# Fitting a nanobody to the charged and aromatic patches of a hexapeptide transferase

The site on this bacterial hexapeptide-repeat transferase posed a problem of mixed chemistry. Acidic and basic side chains, many of them on loops, lay close to a patch of aromatic rings and prolines. A binder had to cover nonpolar surface while finding partners for any charges it shielded from water.

Target sequence: MKIQNNVSVYQGVTIEDEVFVGPSAVFTNDFRPRAQNPDWTITPTLVRRGASIGANATLVCGIEVGEYAMIAAGSVVTKDVQPYQLVAGNPARPKGWVDEKGEVVSRDVDTPPQRG

Starting nanobody (VHH) sequence: EVQLVESGGGLVQPGGSLRLSCAASGFDISYFFISWVRQAPGKGLEWIGRIGGHGGTVYNPSLKSLVTISRDNSKNTLYLQMNSLRAEDTATYYCARPTAGFMQDVVGVGGLAYWGQGTTVTVSS

Folding the sequences together gives this model.
């Protein structure tokens, strides 16, 4: 796991092995950020093995980032990211699929690569 | 074509255990969070949980103590292990996969586009 400079990781964020977190990525832990909310709870964020989180990305709480998924720099991720999925933008959208080395293997967002 | 086929349902006594299988074809299960969902007779759908490509799981908190989801990517198959079964666990059990092209909230049944036929579990003394 590599976490670059100026990364904010709040309680309730689980980051698995081989995850890369780029500089200035931000994780939030409350989708209702009011100081006066008496029902405030930490909503977990899960970043699975091998995922890559680009510099300056924002991950909204309560999402799961699948294994080896790739979040492009500057993205605002508000929904779950499937394993091996490449997402980009604000709000982030599917852009294709990557392999375990992070190389783009398909830009057909509707059809993941065939293994067999 | 994308197919999901559940099996392993049947009659079981209260306190018993059962393992369900979901055989997938037409896609590689390693690319999806895949869910188990159940529907008791006359009731709505209840999301049980899901599993990612390398075994990470998320469960419905009310069912977490009863179930374990696992997968065998070499067989393109998912499993639902259920323990300490009660009569209220009587249901048809489905596995389901989201669409690939859109991001969605995967907690719950929203966004699940491909469903199996279901396998029925009856818990009866």

All structures and binding effects here were computed, and none was tested experimentally. Numbering runs sequentially along each chain, with no antibody scheme. Each step made substitutions in the working design, meaning the best nanobody up to that point.

## CDR1 and the CDR3 contacts near target K79

Relative to the starting design, F33M/D105L weakened the predicted association with the target. In CDR1, F33 had rested against target E64, G66 and D80 through P83, with a backbone hydrogen bond to Q82. In CDR3, D105 had formed a salt bridge with target K79. Methionine gave up the flat ring and leucine the charge, so either could have been responsible. The variant could not be placed reliably on the target and was dropped.

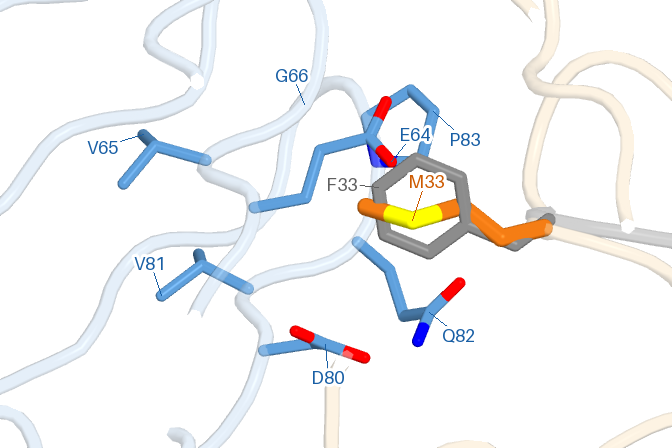
F33M beside target E64, G66 and D80 through P83, with the old side chain in gray, the new one in orange and target residues in blue. The close-ups each come from a single predicted structure, whose polar contacts are dashed; some don't hold up in repeat predictions, and the text doesn't count them.

Predicted binding after S30T remained comparable. Serine at this CDR1 position only grazed target P83 and Y84, whereas threonine lay against target R115 and hydrogen-bonded to it. The new bond brought no clear benefit, perhaps because water could satisfy both partners about as well. The working design kept S30.

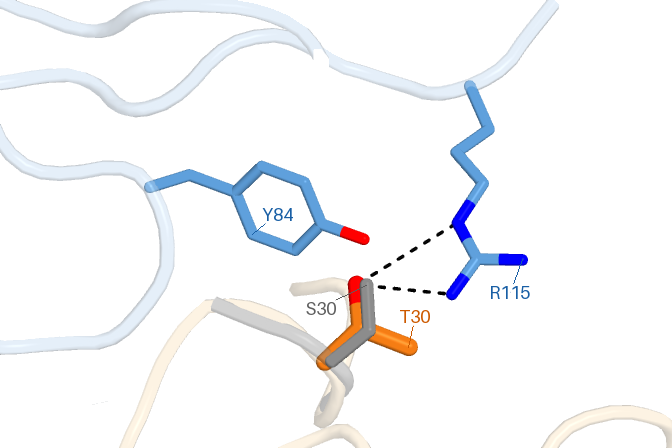
S30T with target Y84 and R115.

The F32K/M103E variant was predicted to bind far worse. F32 in CDR1 had contacted target P112, while M103 in CDR3 had nestled among target K79, V87, R93 and P94. No dependable pose emerged for the variant. Both substitutions put a charge where a nonpolar side chain had packed, which plausibly cost more in desolvation than glutamate could recover from the basic residues nearby.

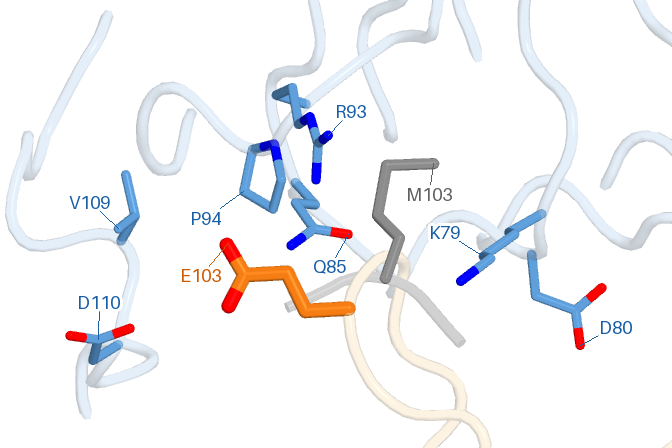
M103E with target K79, D80, R93, P94 and their neighbors.

## CDR2 near target R48 and E67

What G53I/V58K did, basically, was sharply reduce predicted binding. G53 had made a backbone hydrogen bond to target E67, and V58 had only brushed target L46, R48 and E64. A branched side chain may have crowded the close approach that glycine allowed. However, the modeled complex was too uncertain to show this, and the lysine could have contributed.

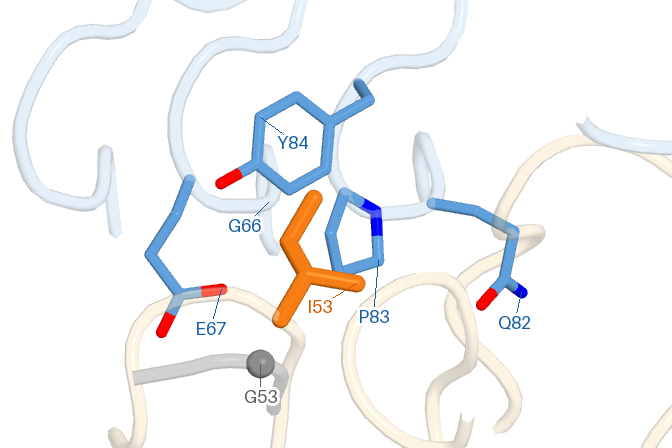
G53I laid onto the earlier design's pose, with target G66, E67, Q82, P83 and Y84.

Per the model, H54K/G56K probably impaired recognition severely. H54 had contacted target E67, Y68 and Y84, with a backbone hydrogen bond to E67, while G56 sat at the fringe of target R48, E64 and E67. Despite the nearby glutamates, the two lysines produced no convincing binding mode. Loss of the histidine ring and repulsion from target R48 were both possible causes.

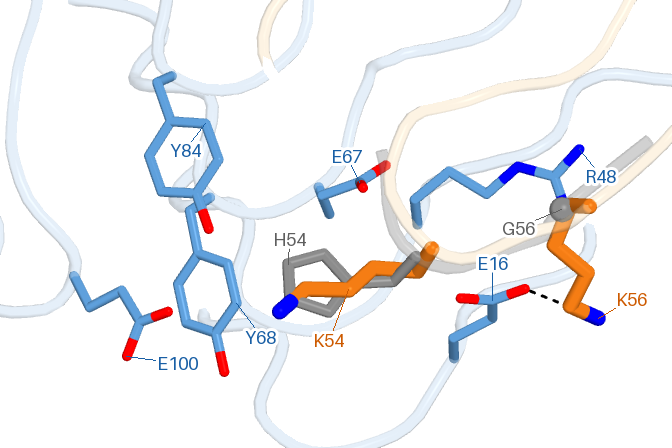
H54K/G56K with target R48, E67, Y68, Y84 and nearby residues.

## The acidic surface around target E64 and D80

Relative to the working design, still the starting sequence, F33R greatly weakened the predicted association. This step isolated the ring lying across target E64, G66 and D80 through P83, and without it the nanobody had no well-defined pose. The likely lesson was that this surface, although flanked by acids, suited a flat hydrophobic group better than a flexible cation.

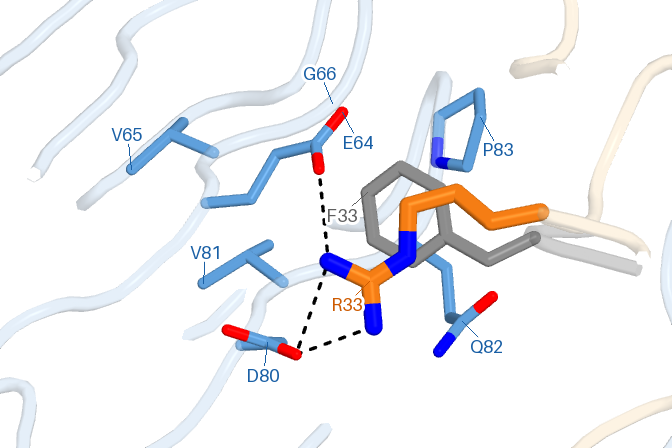
F33R with target E64 through G66 and D80 through P83.

Predicted binding after V106R improved. Valine in CDR3 had touched target D80 and made a backbone hydrogen bond to it. Arginine kept both interactions, extended to target L46 and G62, and hydrogen-bonded to the backbone of target P44. The binder's D105 also gained packing against target K79. Arginine's long stem and hydrogen-bonding tip apparently reached surface that valine could not, and V106R entered the working design.

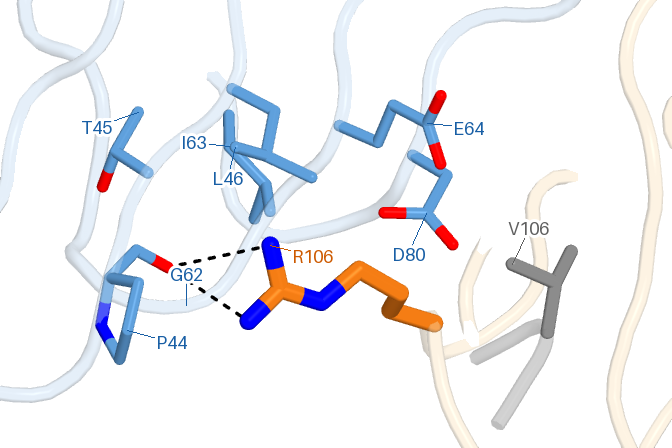
V106R with target P44, L46, G62, E64 and D80.

## The aromatic patch and the edges of the interface

The Y31D variant was predicted to bind far worse. The CDR1 tyrosine had packed among target Y84, W97, P112 and P113, and the aspartate variant gave no trustworthy complex. Aromatic rings and prolines offer broad nonpolar faces, so a short, strongly hydrated carboxylate was probably a poor match in both size and chemistry.

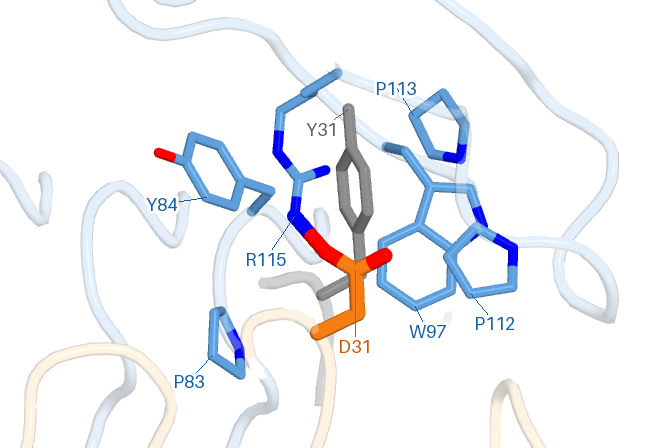
Y31D with target Y84, W97, P112 and P113.

What S30I/G56S did was boost predicted binding. Both positions had made only glancing contact. Now I30 packed against target Y84 and R115, while S56 met target R48 and hydrogen-bonded to target E67. Elsewhere, binder F32 gained contact with target W97, and binder F33 and R106 stopped packing against target D80. Filling out the edges plausibly helped, though this step could not divide the credit. Both substitutions were carried forward.

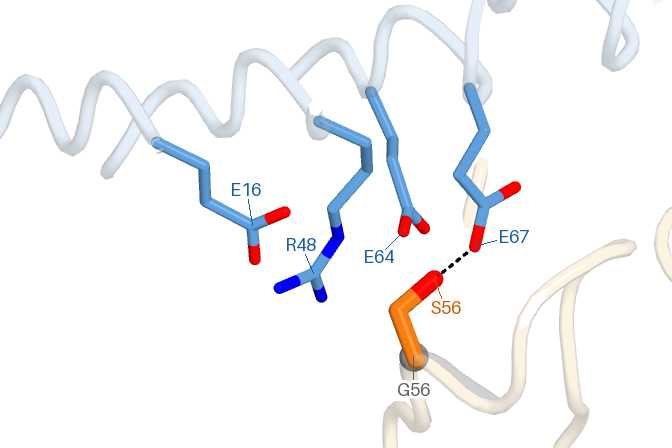
G56S with target E16, R48, E64 and E67.

Per the model, R106I probably impaired recognition. Arginine had been contacting target L46 and E64, besides making its hydrogen bonds with P44 and D80. Isoleucine touched only target G62, and binder I30 also lost contact with target R115. Together with the earlier valine, this suggested that a short, branched hydrophobe lacked the reach and polar tip useful here. R106 stayed.

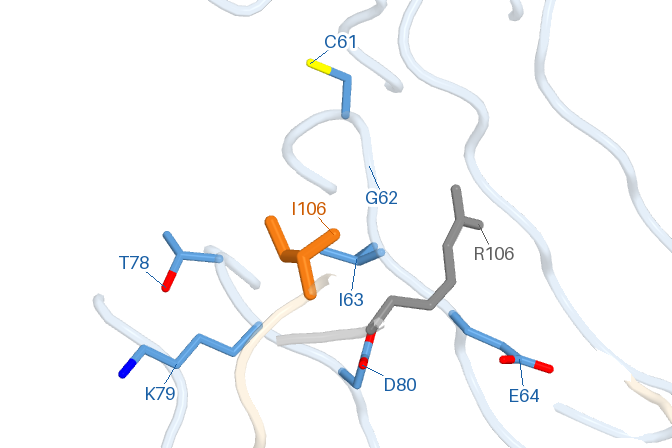
R106I with target G62, E64, D80 and their neighbors.

## Contacts along target D80 to Q85 and their surroundings

Relative to the working design, S56E/Q104K weakened the modeled association. E56 still lay against target R48, but it lost serine's hydrogen bond and brought a negative charge close to target E64 and E67. In CDR3, K104 preserved glutamine's backbone-to-backbone hydrogen bond with target D80. Binder H54 also traded a hydrogen bond with target Y84 for one with E67. Repulsion at position 56 was the most visible explanation, although the lysine was not tested alone.

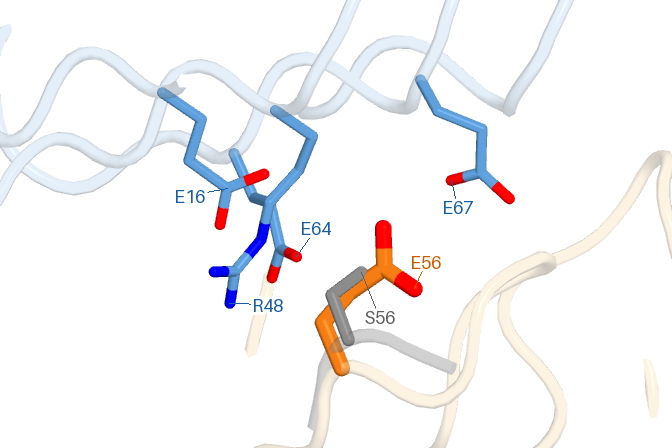
S56E with target E16, R48, E64 and E67.

Predicted binding after Y31W/Q104D deteriorated sharply. Tryptophan retained tyrosine's packing partners and added a hydrogen bond to the backbone of target P113. D104, however, lost the backbone bond with target D80 and barely reached it or K79. Despite small gains elsewhere, binder F32 and A100 lost contact with target W97, and binder M103 with target V87. An aspartate beside target D80 may have displaced CDR3, or the larger ring may have disturbed its neighbors.

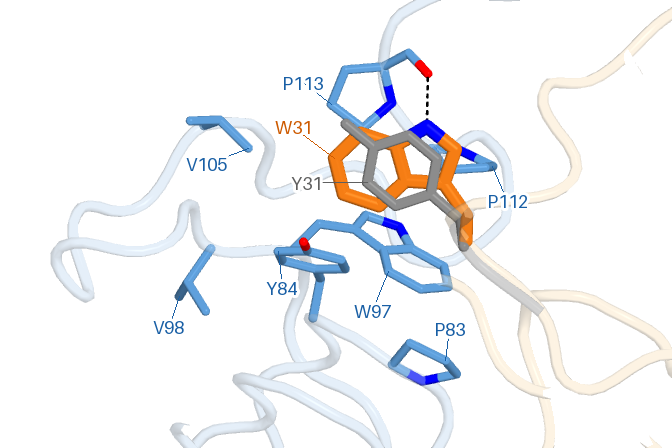
Y31W with target Y84, W97, P112 and P113.

The F33H/A100K variant was expected to bind far worse. F33 had covered target E64, G66, Q82 and P83. A100 in CDR3 had fitted against target W97 and D110, with a backbone hydrogen bond to target Q85. With no reliable pose to inspect, the explanation remained an inference: histidine made the ring more polar, and lysine may have been too long for alanine's space.

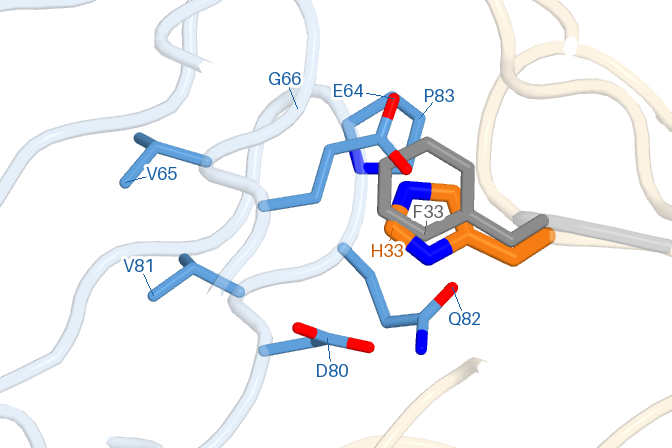
F33H laid onto the earlier design's pose, with target E64, G66, Q82 and P83.

The net effect of I30T/Q104G was to reduce predicted binding. Threonine gave up isoleucine's packing against target Y84 and R115 and merely skimmed P83 and Y84, while binder F32 lost target W97. Glycine kept the backbone bond to target D80 but may have loosened CDR3. Either substitution could have mattered, and neither was kept.

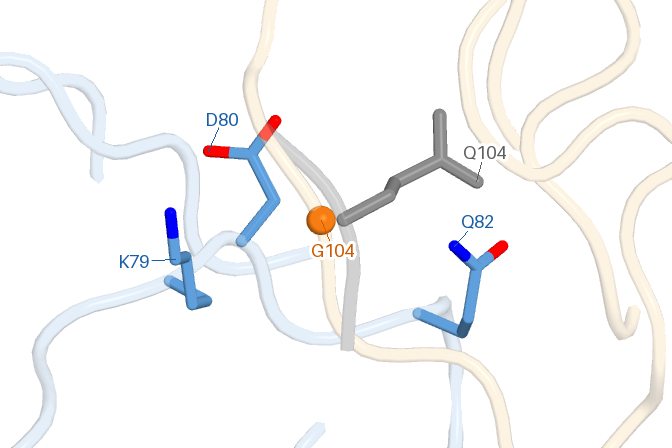
Q104G with target K79, D80 and Q82.

## CDR2 and its charged partners

Per the model, T57P/T99S probably enhanced recognition. In CDR2, proline lost threonine's backbone hydrogen bond to target R48, but neighboring S56 gained both backbone and side-chain bonds to that arginine. Binder H54 gained a hydrogen bond to target E67 while leaving target Y68 and Y84. Position 99 in CDR3 made no persistent target contact before or after. Proline may have settled CDR2 into a useful shape, though an indirect effect of S99 remained possible. Both joined the working design.

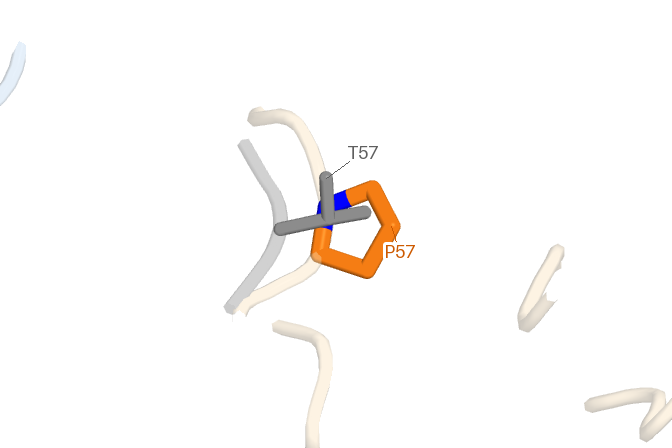
T57P, with no target residue close enough to be drawn.

Relative to that design, S56G did not appreciably alter the predicted association. Glycine lost the side-chain hydrogen bond to target R48 and kept the backbone one. With P57 alongside, the hydroxyl therefore seemed dispensable, although the working design retained S56.

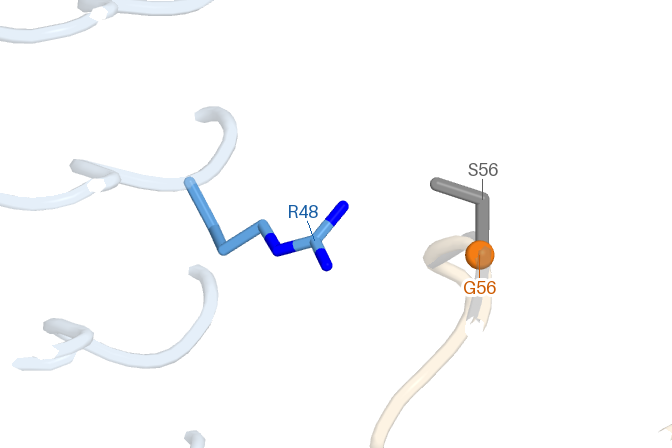
S56G with target R48.

Predicted binding after R50S/Q104M deteriorated greatly. R50 in CDR2 had formed salt bridges with target E64 and D80, whereas serine made no lasting contact. Methionine lost both of Q104's hydrogen bonds, to the backbone of target D80 and to target Q82. New contacts, including a salt bridge from binder R106 to target E64, did not compensate. Losing the double salt bridge was a plausible cause, but it could not be separated from the change at 104.

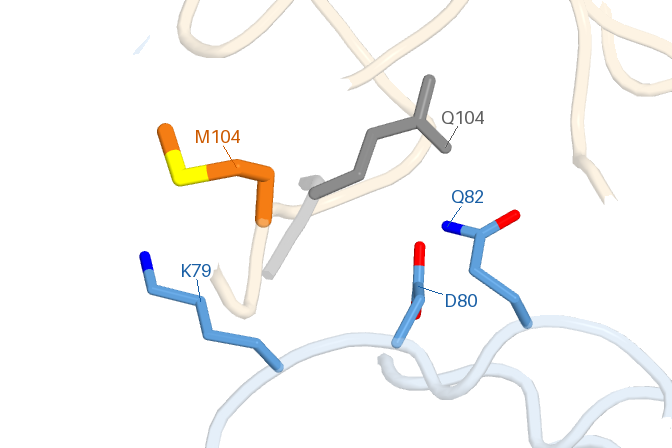
Q104M with target K79, D80 and Q82.

## The interface as a whole

The best design carried S30I/G56S/T57P/T99S/V106R. It was predicted to bind far better than the starting nanobody, with a confidently modeled interface.

Its sequence: EVQLVESGGGLVQPGGSLRLSCAASGFDIIYFFISWVRQAPGKGLEWIGRIGGHGSPVYNPSLKSLVTISRDNSKNTLYLQMNSLRAEDTATYYCARPSAGFMQDRVGVGGLAYWGQGTTVTVSS

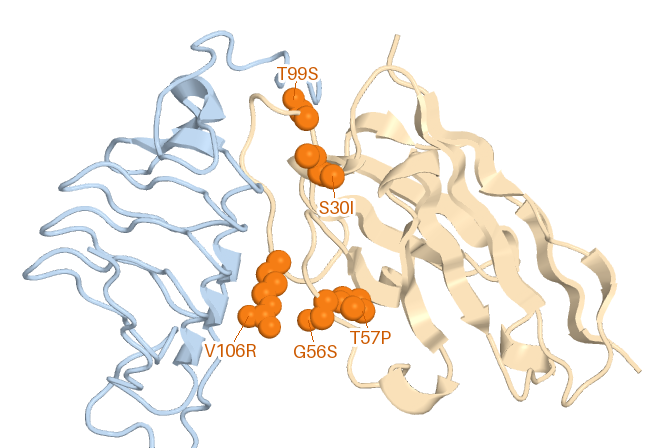
The whole final complex, with the target in pale blue, the binder in pale orange and side chains that differ from the start as orange spheres.

The predictions favored aromatic CDR1 side chains, with Y31 against the target's ring-and-proline patch and F33 across the surface around target Q82. They also favored a long, hydrogen-bonding arginine at 106 over valine or isoleucine. Single substitutions supported all three preferences.

Paired substitutions gave less direct support for nonpolar packing by binder I30, F32 and M103, for small residues at 53 and 100, and for P57 together with S99. The preferred polar contacts joined binder R50 to target E64 and D80, binder D105 to target K79, binder H54 to target E67, and binder Q104 to target D80 and Q82. In the best design, position 56 accepted serine or glycine.

The predictions argued against replacing packed rings with charges, enlarging residues at close backbone approaches, and adding acids beside target E64, E67 or D80. A charged side chain fared best where it could reach a specific partner without displacing useful nonpolar packing.